# Antibody recognition of acyl carrier protein

The target was acyl carrier protein from Pseudomonadota: MDSIEQRVRKIVSEQLGVSENDISNNSSFIDDLGADSLDMVELVMALEDGFETEIPDEDAEKITTVQQAIDYISANK

The starting binder was an antibody Fv: VH: QVQLVQSGAEVKKPGASVKVSCKASGYDFTLYSMHWVRQAPGQGLEWMGRINPFDGTTKYAPRLQDRVTMTRDTSTSTVYMELSSLRSEDTAVYYCARNDFSEGLAYWGQGTTVTVSS VL: DVVMTQSPLSLPVTLGQPASISCKSSQSLLYSIGNSYLHWFQQRPGQSPRRLIYKASNRSSGVPDRFSGSGSGTDFTLKISRVEAEDVGVYYCMQSYKRLYTFGQGTRLEIK

Predicted starting complex, target first:
Amino acid sequence: MDSIEQRVRKIVSEQLGVSENDISNNSSFIDDLGADSLDMVELVMALEDGFETEIPDEDAEKITTVQQAIDYISANK
Amino acid sequence: QVQLVQSGAEVKKPGASVKVSCKASGYDFTLYSMHWVRQAPGQGLEWMGRINPFDGTTKYAPRLQDRVTMTRDTSTSTVYMELSSLRSEDTAVYYCARNDFSEGLAYWGQGTTVTVSS
Amino acid sequence: DVVMTQSPLSLPVTLGQPASISCKSSQSLLYSIGNSYLHWFQQRPGQSPRRLIYKASNRSSGVPDRFSGSGSGTDFTLKISRVEAEDVGVYYCMQSYKRLYTFGQGTRLEIK
């Protein structure tokens, strides 16, 4: 597991209150991990802070799974 | 439980440097940014900058960016703030504070008094 | 940079009476939808700051319910419904919406 992937999973675990062991890279934040729309806003903010990056709203709307978050951060680091 | 324990008080002359440490415990050290905030005697709080302990990335307040350096040691869960070319107006209490993502600065160290005098 | 402006800067209050502190930001602190990323801190004499309120209106754990926060966007208020002697100190607002965090000037609360 690369360092970006590991960090994304830790941030998701902390923000959504789920164990890292219960997170799959293909997990949907809403459907699988129980996030609501406000949780998603807060998660995007946590990812921006955790990786010192900005995620425009239009890109944030496309990030619905853990793998998509990993891919976005990896491409835009 | 989260604890932030800072190094002891320092007395410095103008032109010197000071390095203050902040040892973190009770949480995943690399998950949260560590911020530094200072307070001159009788004055308000001034944000100095932050370090992301995951990769060492820093962001500094523009007014201080030429003189401040923040580093971390993940093996000891410790962050450091170094301020160079000290002036009398750098006399302050220096705090480390952990960010809590969207919830601001939830946890604060006890503060480190730095006195710069001739 | 986001400038945070507090008023009043000095607030003498009679014990048992309410107190109100205003904080205004030069830019909206409302992120996308929902929350304003404005936080309130209390600093008692000789102590480190302590977070009272986060995201405008959420009381931190262990903070008495006589403290409340309100407001959205650019205008925020901290209220103390009934001031007690232990409330003496300086109160700061802080924004965390932009990556360069900024504090208000502080409001010194004293018992008159």

The site was largely helical. The heavy chain faced target Arg7, Lys10, Glu14 and the region around Asp49, while the light chain faced target Val41, Glu42 and Met45. All structures and binding effects described here were computed, and none was measured.

Each mutant was compared with its parent, the best design up to that point. Numbering is sequential along each chain and follows no antibody scheme.

## 1. Heavy-chain Asp28 and Phe101

Changing heavy-chain Asp28 to Trp and Phe101 to Leu was predicted to be deleterious. Asp28 had formed a salt bridge with target Lys10, and Phe101 had rested against target Gln15 and Ala46. The mutant could not be placed reliably, and the effects of the two changes could not be separated.

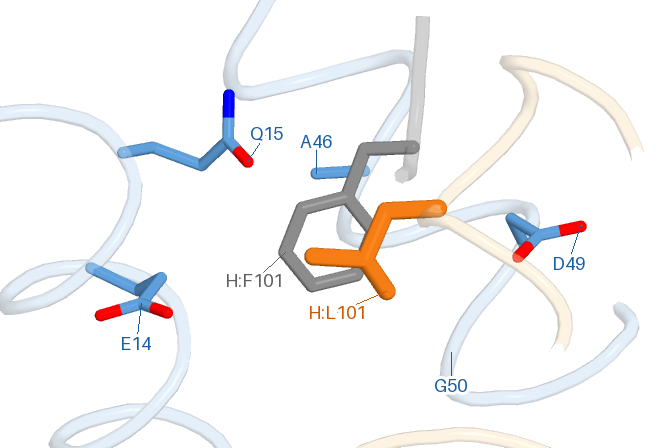
Heavy-chain Phe101 (gray) to Leu (orange), with target Glu14, Gln15, Ala46 and Asp49 in blue. In every panel, a dashed line is a polar contact in that particular model; a bond that most other predictions lack is treated as absent in the text.

## 2. Light-chain Tyr37

With light-chain Tyr37 to Phe, the modelled interface deteriorated sharply. The tyrosine had lain against target Glu42 and Met45 and hydrogen-bonded to the glutamate. Removing its hydroxyl left no dependable binding geometry, suggesting that this parent relied on that bond.

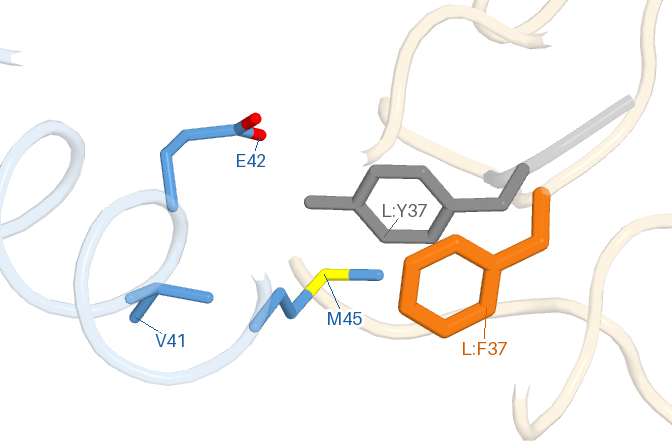
Light-chain Tyr37 to Phe, overlaid on the parent's pose beside target Val41, Glu42 and Met45.

## 3. Heavy-chain Ser33 and Phe54

The mutant combining heavy-chain Ser33 to Lys and Phe54 to Gln came out far behind in the prediction. Ser33 had only grazed target Asp49 and Glu52, while Phe54 had covered target Ser3 and Arg7. The new contacts were uncertain; crowding by lysine or loss of the ring could have been responsible.

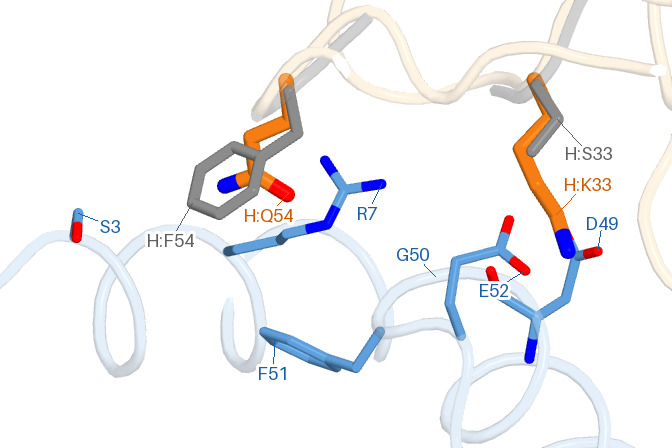
Heavy-chain Ser33 to Lys and Phe54 to Gln, superimposed on the parent's pose near target Ser3, Arg7, Asp49 and Glu52.

## 4. Heavy-chain Phe54

Heavy-chain Phe54 to Trp greatly improved the modelled interface, and the mutant became the parent. Where phenylalanine had met target Ser3 and Arg7, tryptophan reached Met1, Asp2, Ile4, Arg7, Phe51 and Lys77, and hydrogen-bonded to the Asp2 backbone. The broader ring and its NH donor apparently outweighed a lost contact between heavy-chain Leu31 and target Ile11.

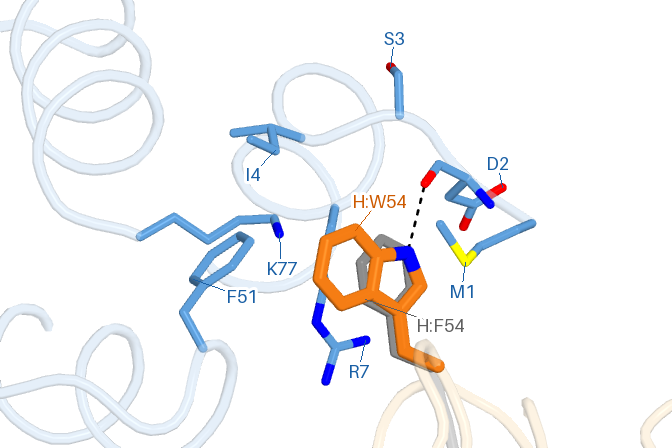
Heavy-chain Phe54 to Trp among target Met1, Asp2, Ile4, Arg7 and Phe51.

## 5. Heavy-chain Ser102

Heavy-chain Ser102 to Lys was predicted to be neutral and was not kept. A hydrogen bond to target Glu42 gave way to packing against the same residue. Although the charges were complementary, no salt bridge appeared.

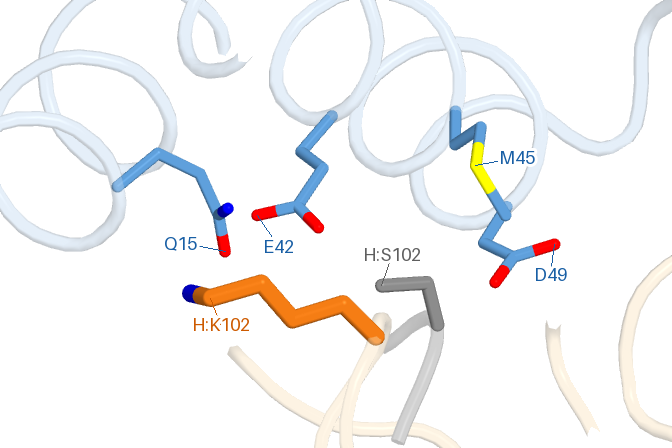
Heavy-chain Ser102 to Lys near target Glu42 and Met45.

## 6. Heavy-chain Phe101 and light-chain Asn35

Together, heavy-chain Phe101 to Ile and light-chain Asn35 to Ile came out ahead in the prediction, and both were carried forward. Ile101 extended the packing from target Ala46 to Met45 and Asp49, while position 35 exchanged a hydrogen bond to target Glu42 for contact with Leu38. Branched aliphatic groups plausibly suited this partly nonpolar surface, though neither change was tested alone.

Elsewhere, heavy-chain Ser33 gained a hydrogen bond to target Asp49, heavy-chain Asp28 lost its salt bridge, and heavy-chain Trp54 lost contact with target Ile4.

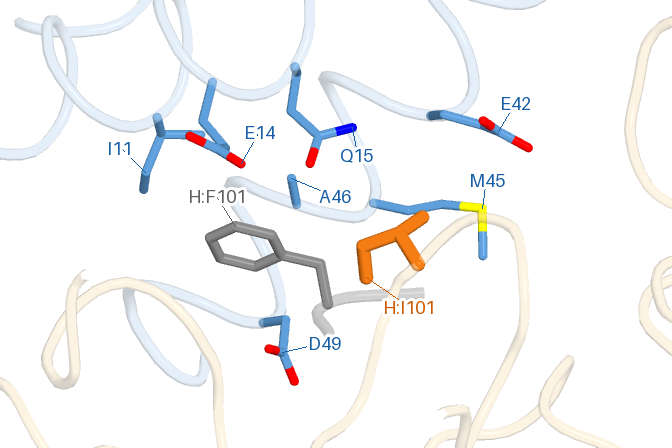
Heavy-chain Phe101 to Ile beside target Met45, Ala46 and Asp49.

## 7. Heavy-chain Ser33 and Asn99

Heavy-chain Ser33 to Gly with Asn99 to Arg was predicted to be strongly deleterious. Arginine formed a salt bridge with target Asp49, which asparagine had only brushed, but the serine's hydrogen bond disappeared. Heavy-chain Ile101 gave up its packing on target Met45, Ala46 and Asp49 for a backbone hydrogen bond to Gln15, suggesting that the bulky arginine disturbed the loop.

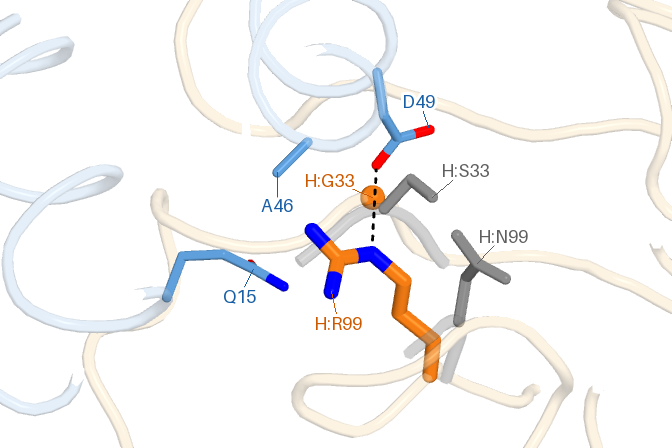
Heavy-chain Ser33 to Gly and Asn99 to Arg, with target Gln15, Ala46 and Asp49.

## 8. Heavy-chain Ser33

On its own, heavy-chain Ser33 to Gly came out behind in the prediction. Glycine lacked the hydroxyl that had bonded to target Asp49, the likely cause. The setback was smaller than in mutant 7, implying that arginine had added a penalty there.

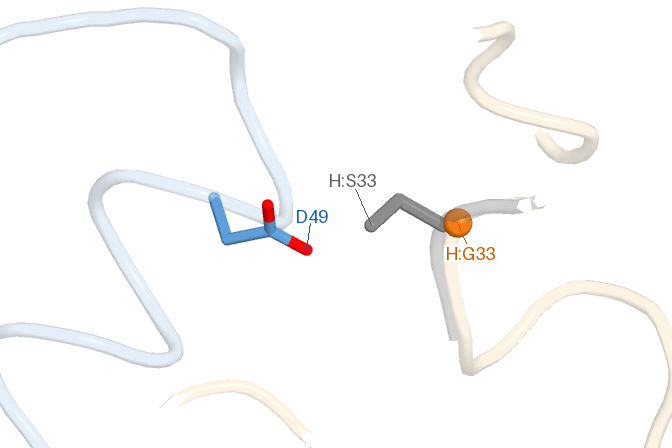
Heavy-chain Ser33 to Gly opposite target Asp49.

## 9. Light-chain Tyr37

Light-chain Tyr37 to Phe, made in the current parent, left the prediction essentially unchanged and was not retained. Both rings lay against target Met45. Unlike the tyrosine replaced in mutant 2, this one had no hydrogen bond to target Glu42, which probably made its hydroxyl dispensable.

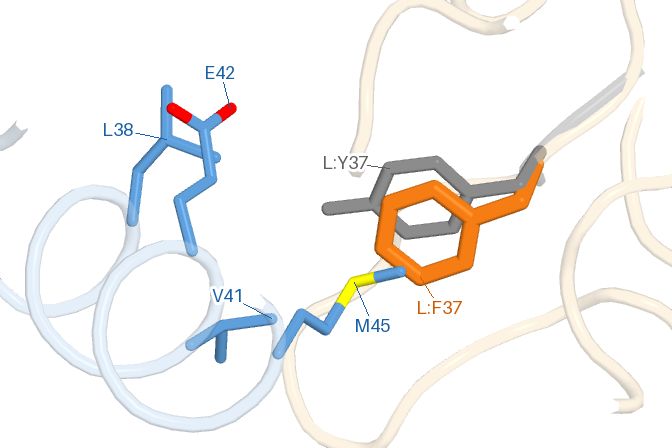
Light-chain Tyr37 to Phe near target Leu38, Val41, Glu42 and Met45.

## 10. Heavy-chain Leu31 and light-chain Ile33

After heavy-chain Leu31 to Asp and light-chain Ile33 to Asp, the modelled interface deteriorated severely. Leucine had contacted target Lys10 and Glu14, and isoleucine target Ser37, Leu38 and Val41. No trustworthy arrangement emerged, perhaps because carboxylates both sacrificed nonpolar packing and repelled an acidic target.

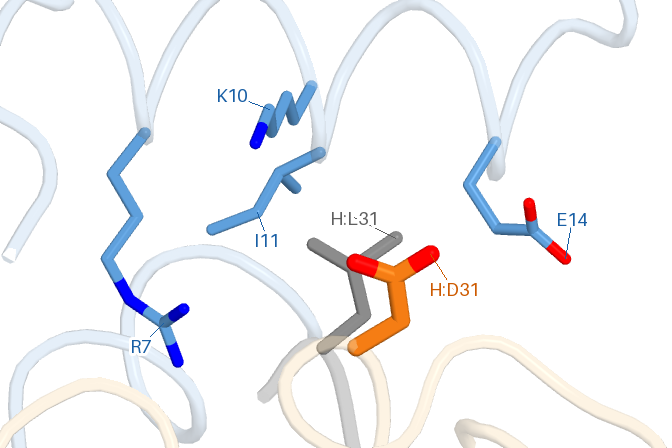
Heavy-chain Leu31 to Asp, placed on the parent's pose beside target Arg7, Lys10, Ile11 and Glu14.

## 11. Heavy-chain Trp54 and light-chain Tyr31

Pairing heavy-chain Trp54 to Leu with light-chain Tyr31 to Ile put the mutant far behind in the prediction. Tryptophan had engaged the target's N-terminus, and tyrosine had rested on target Val41. The smaller side chains presumably covered less surface, but their placement was too uncertain to apportion the loss.

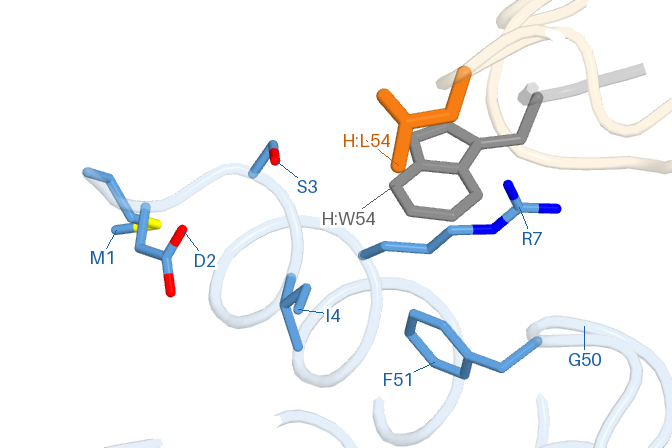
Heavy-chain Trp54 to Leu, with target Met1, Asp2, Arg7 and Phe51.

## 12. Heavy-chain Asn52

Heavy-chain Asn52 to Tyr was predicted to be deleterious. Hydrogen bonds to target Arg7 and the Gly50 backbone were replaced by packing on Asp49 and Gly50. Heavy-chain Trp54 shifted from target Met1 and Asp2 toward Gln6 and Lys10, and heavy-chain Thr30 lost its backbone bond to target Arg7. The ring seemed too large for this polar network.

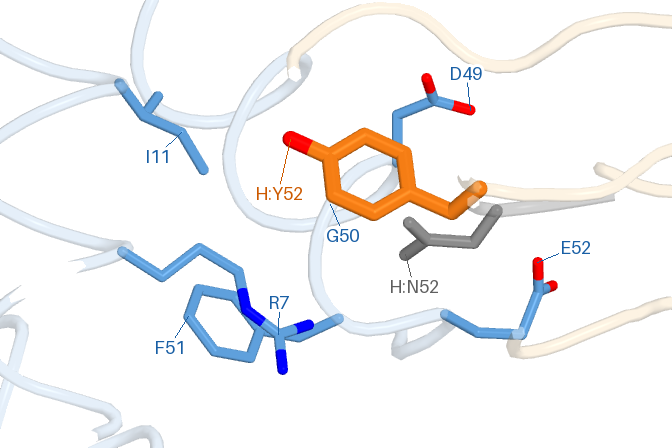
Heavy-chain Asn52 to Tyr near target Arg7, Asp49 and Gly50.

## 13. Light-chain Tyr37

Light-chain Tyr37 to Leu was predicted to be beneficial and entered the parent. Leucine preserved the contact with target Met45, and the gains lay elsewhere: light-chain Tyr31 hydrogen-bonded to target Glu48, light-chain Ile35 reached target Val41, and heavy-chain Trp54 regained target Ile4. A smaller side chain may have let the antibody settle more closely.

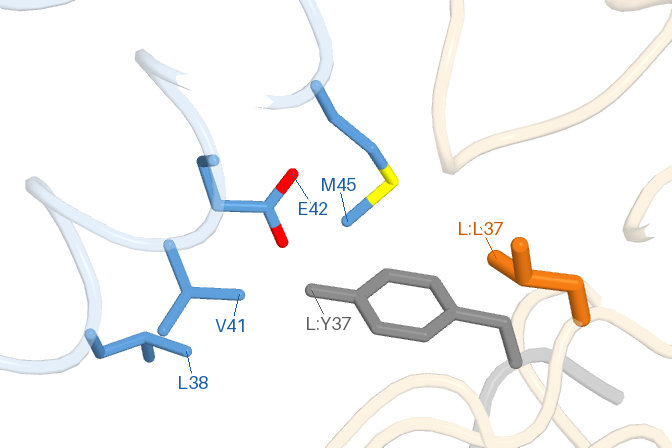
Light-chain Tyr37 to Leu beside target Leu38, Val41, Glu42 and Met45.

## 14. Light-chain Lys55

Light-chain Lys55 to Ser came out about level in the prediction, so the parent was kept. Target Glu42 lost both its salt bridge to the lysine and its hydrogen bond to heavy-chain Ser102, and the new serine made no lasting contact. Those interactions apparently offered little net benefit, as is common when water competes for polar groups.

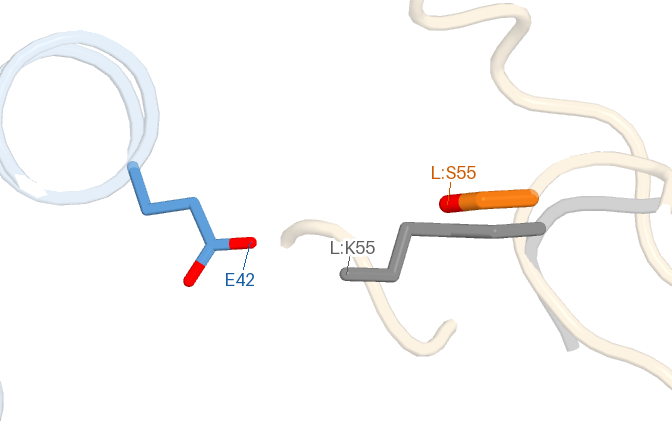
Light-chain Lys55 to Ser, with target Glu42.

## 15. Light-chain Tyr31

With light-chain Tyr31 to Asn, the modelled interface deteriorated. Tyrosine had covered target Val41 and Met45 and bonded to Glu48, whereas asparagine scarcely reached the first two. Light-chain Ile35 also lost contact with that pair, suggesting that the ring supported neighbouring packing.

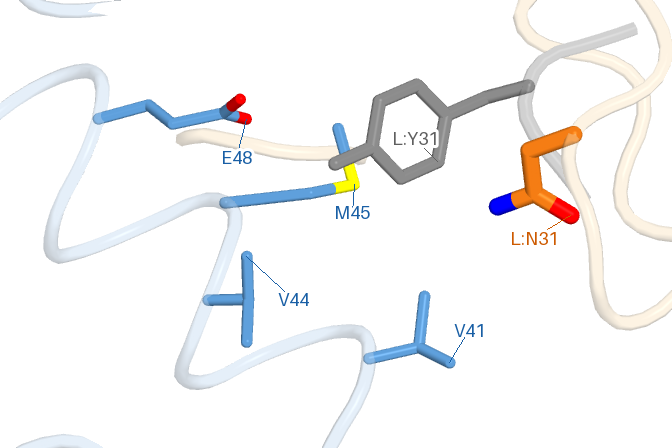
Light-chain Tyr31 to Asn opposite target Val41, Val44, Met45 and Glu48.

## 16. Heavy-chain Trp54

Changing heavy-chain Trp54 to Phe left the mutant behind in the prediction. Packing shrank to target Ser3 and Arg7, and the bond to the target Asp2 backbone vanished. A new hydrogen bond from heavy-chain Asn52 to the target Asp49 backbone evidently did not compensate, reinforcing the preference seen in mutant 4.

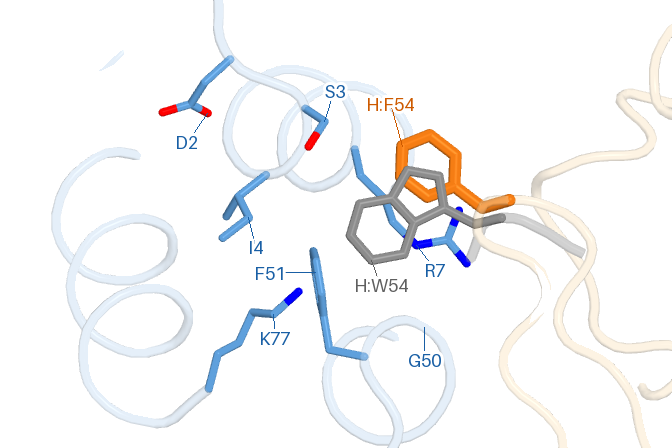
Heavy-chain Trp54 to Phe among target Asp2, Ser3, Ile4, Arg7 and Phe51.

## 17. Light-chain Lys55

Light-chain Lys55 to Leu was predicted to be deleterious. Leucine gave up the salt bridge to target Glu42 without finding a stable partner, but serine had done likewise without penalty. The difference might instead reflect the accompanying loss of contact between light-chain Ile35 and target Met45.

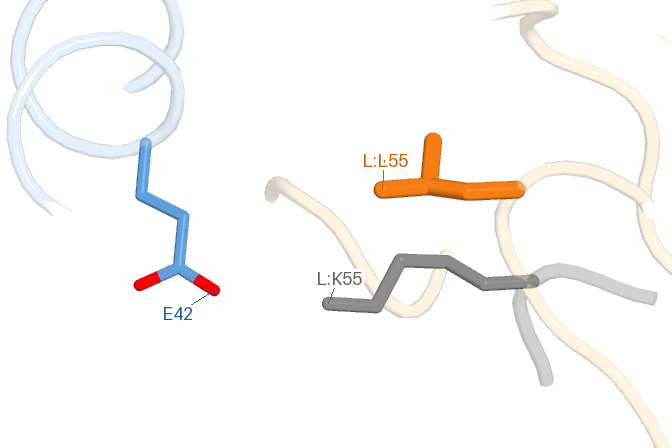
Light-chain Lys55 to Leu, with target Glu42.

## What the target asked of a binder

Mutant 13 was the best design overall, far ahead of the start in the prediction: VH: QVQLVQSGAEVKKPGASVKVSCKASGYDFTLYSMHWVRQAPGQGLEWMGRINPWDGTTKYAPRLQDRVTMTRDTSTSTVYMELSSLRSEDTAVYYCARNDISEGLAYWGQGTTVTVSS VL: DVVMTQSPLSLPVTLGQPASISCKSSQSLLYSIGISLLHWFQQRPGQSPRRLIYKASNRSSGVPDRFSGSGSGTDFTLKISRVEAEDVGVYYCMQSYKRLYTFGQGTRLEIK

It carried heavy-chain Phe54 to Trp and Phe101 to Ile, and light-chain Asn35 to Ile and Tyr37 to Leu. Its interface was modelled with confidence.

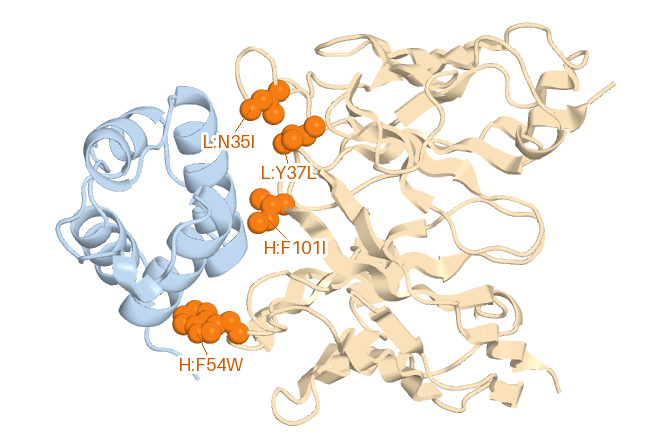
The final complex, with the target pale blue, the binder pale orange and the changed side chains as orange spheres.

At the target's N-terminus, the predictions favored tryptophan at heavy-chain 54, combining broad packing with a backbone hydrogen bond. Around target Leu38, Val41, Met45 and Ala46, they favored tyrosine at light-chain 31, leucine at light-chain 37 and, as a pair, isoleucines at light-chain 35 and heavy-chain 101. Small polar side chains, heavy-chain Ser33 and Asn52, suited target Asp49, Arg7 and Gly50. Light-chain 55 accepted lysine or serine, but leucine was disfavored.

The predictions argued against bulky replacements at heavy-chain 52 and probably 99, against exchanging nonpolar contacts for acidic groups, and against removing a hydroxyl that the current parent relied on. An added positive charge alone gave no predicted advantage, even beside a target carboxylate.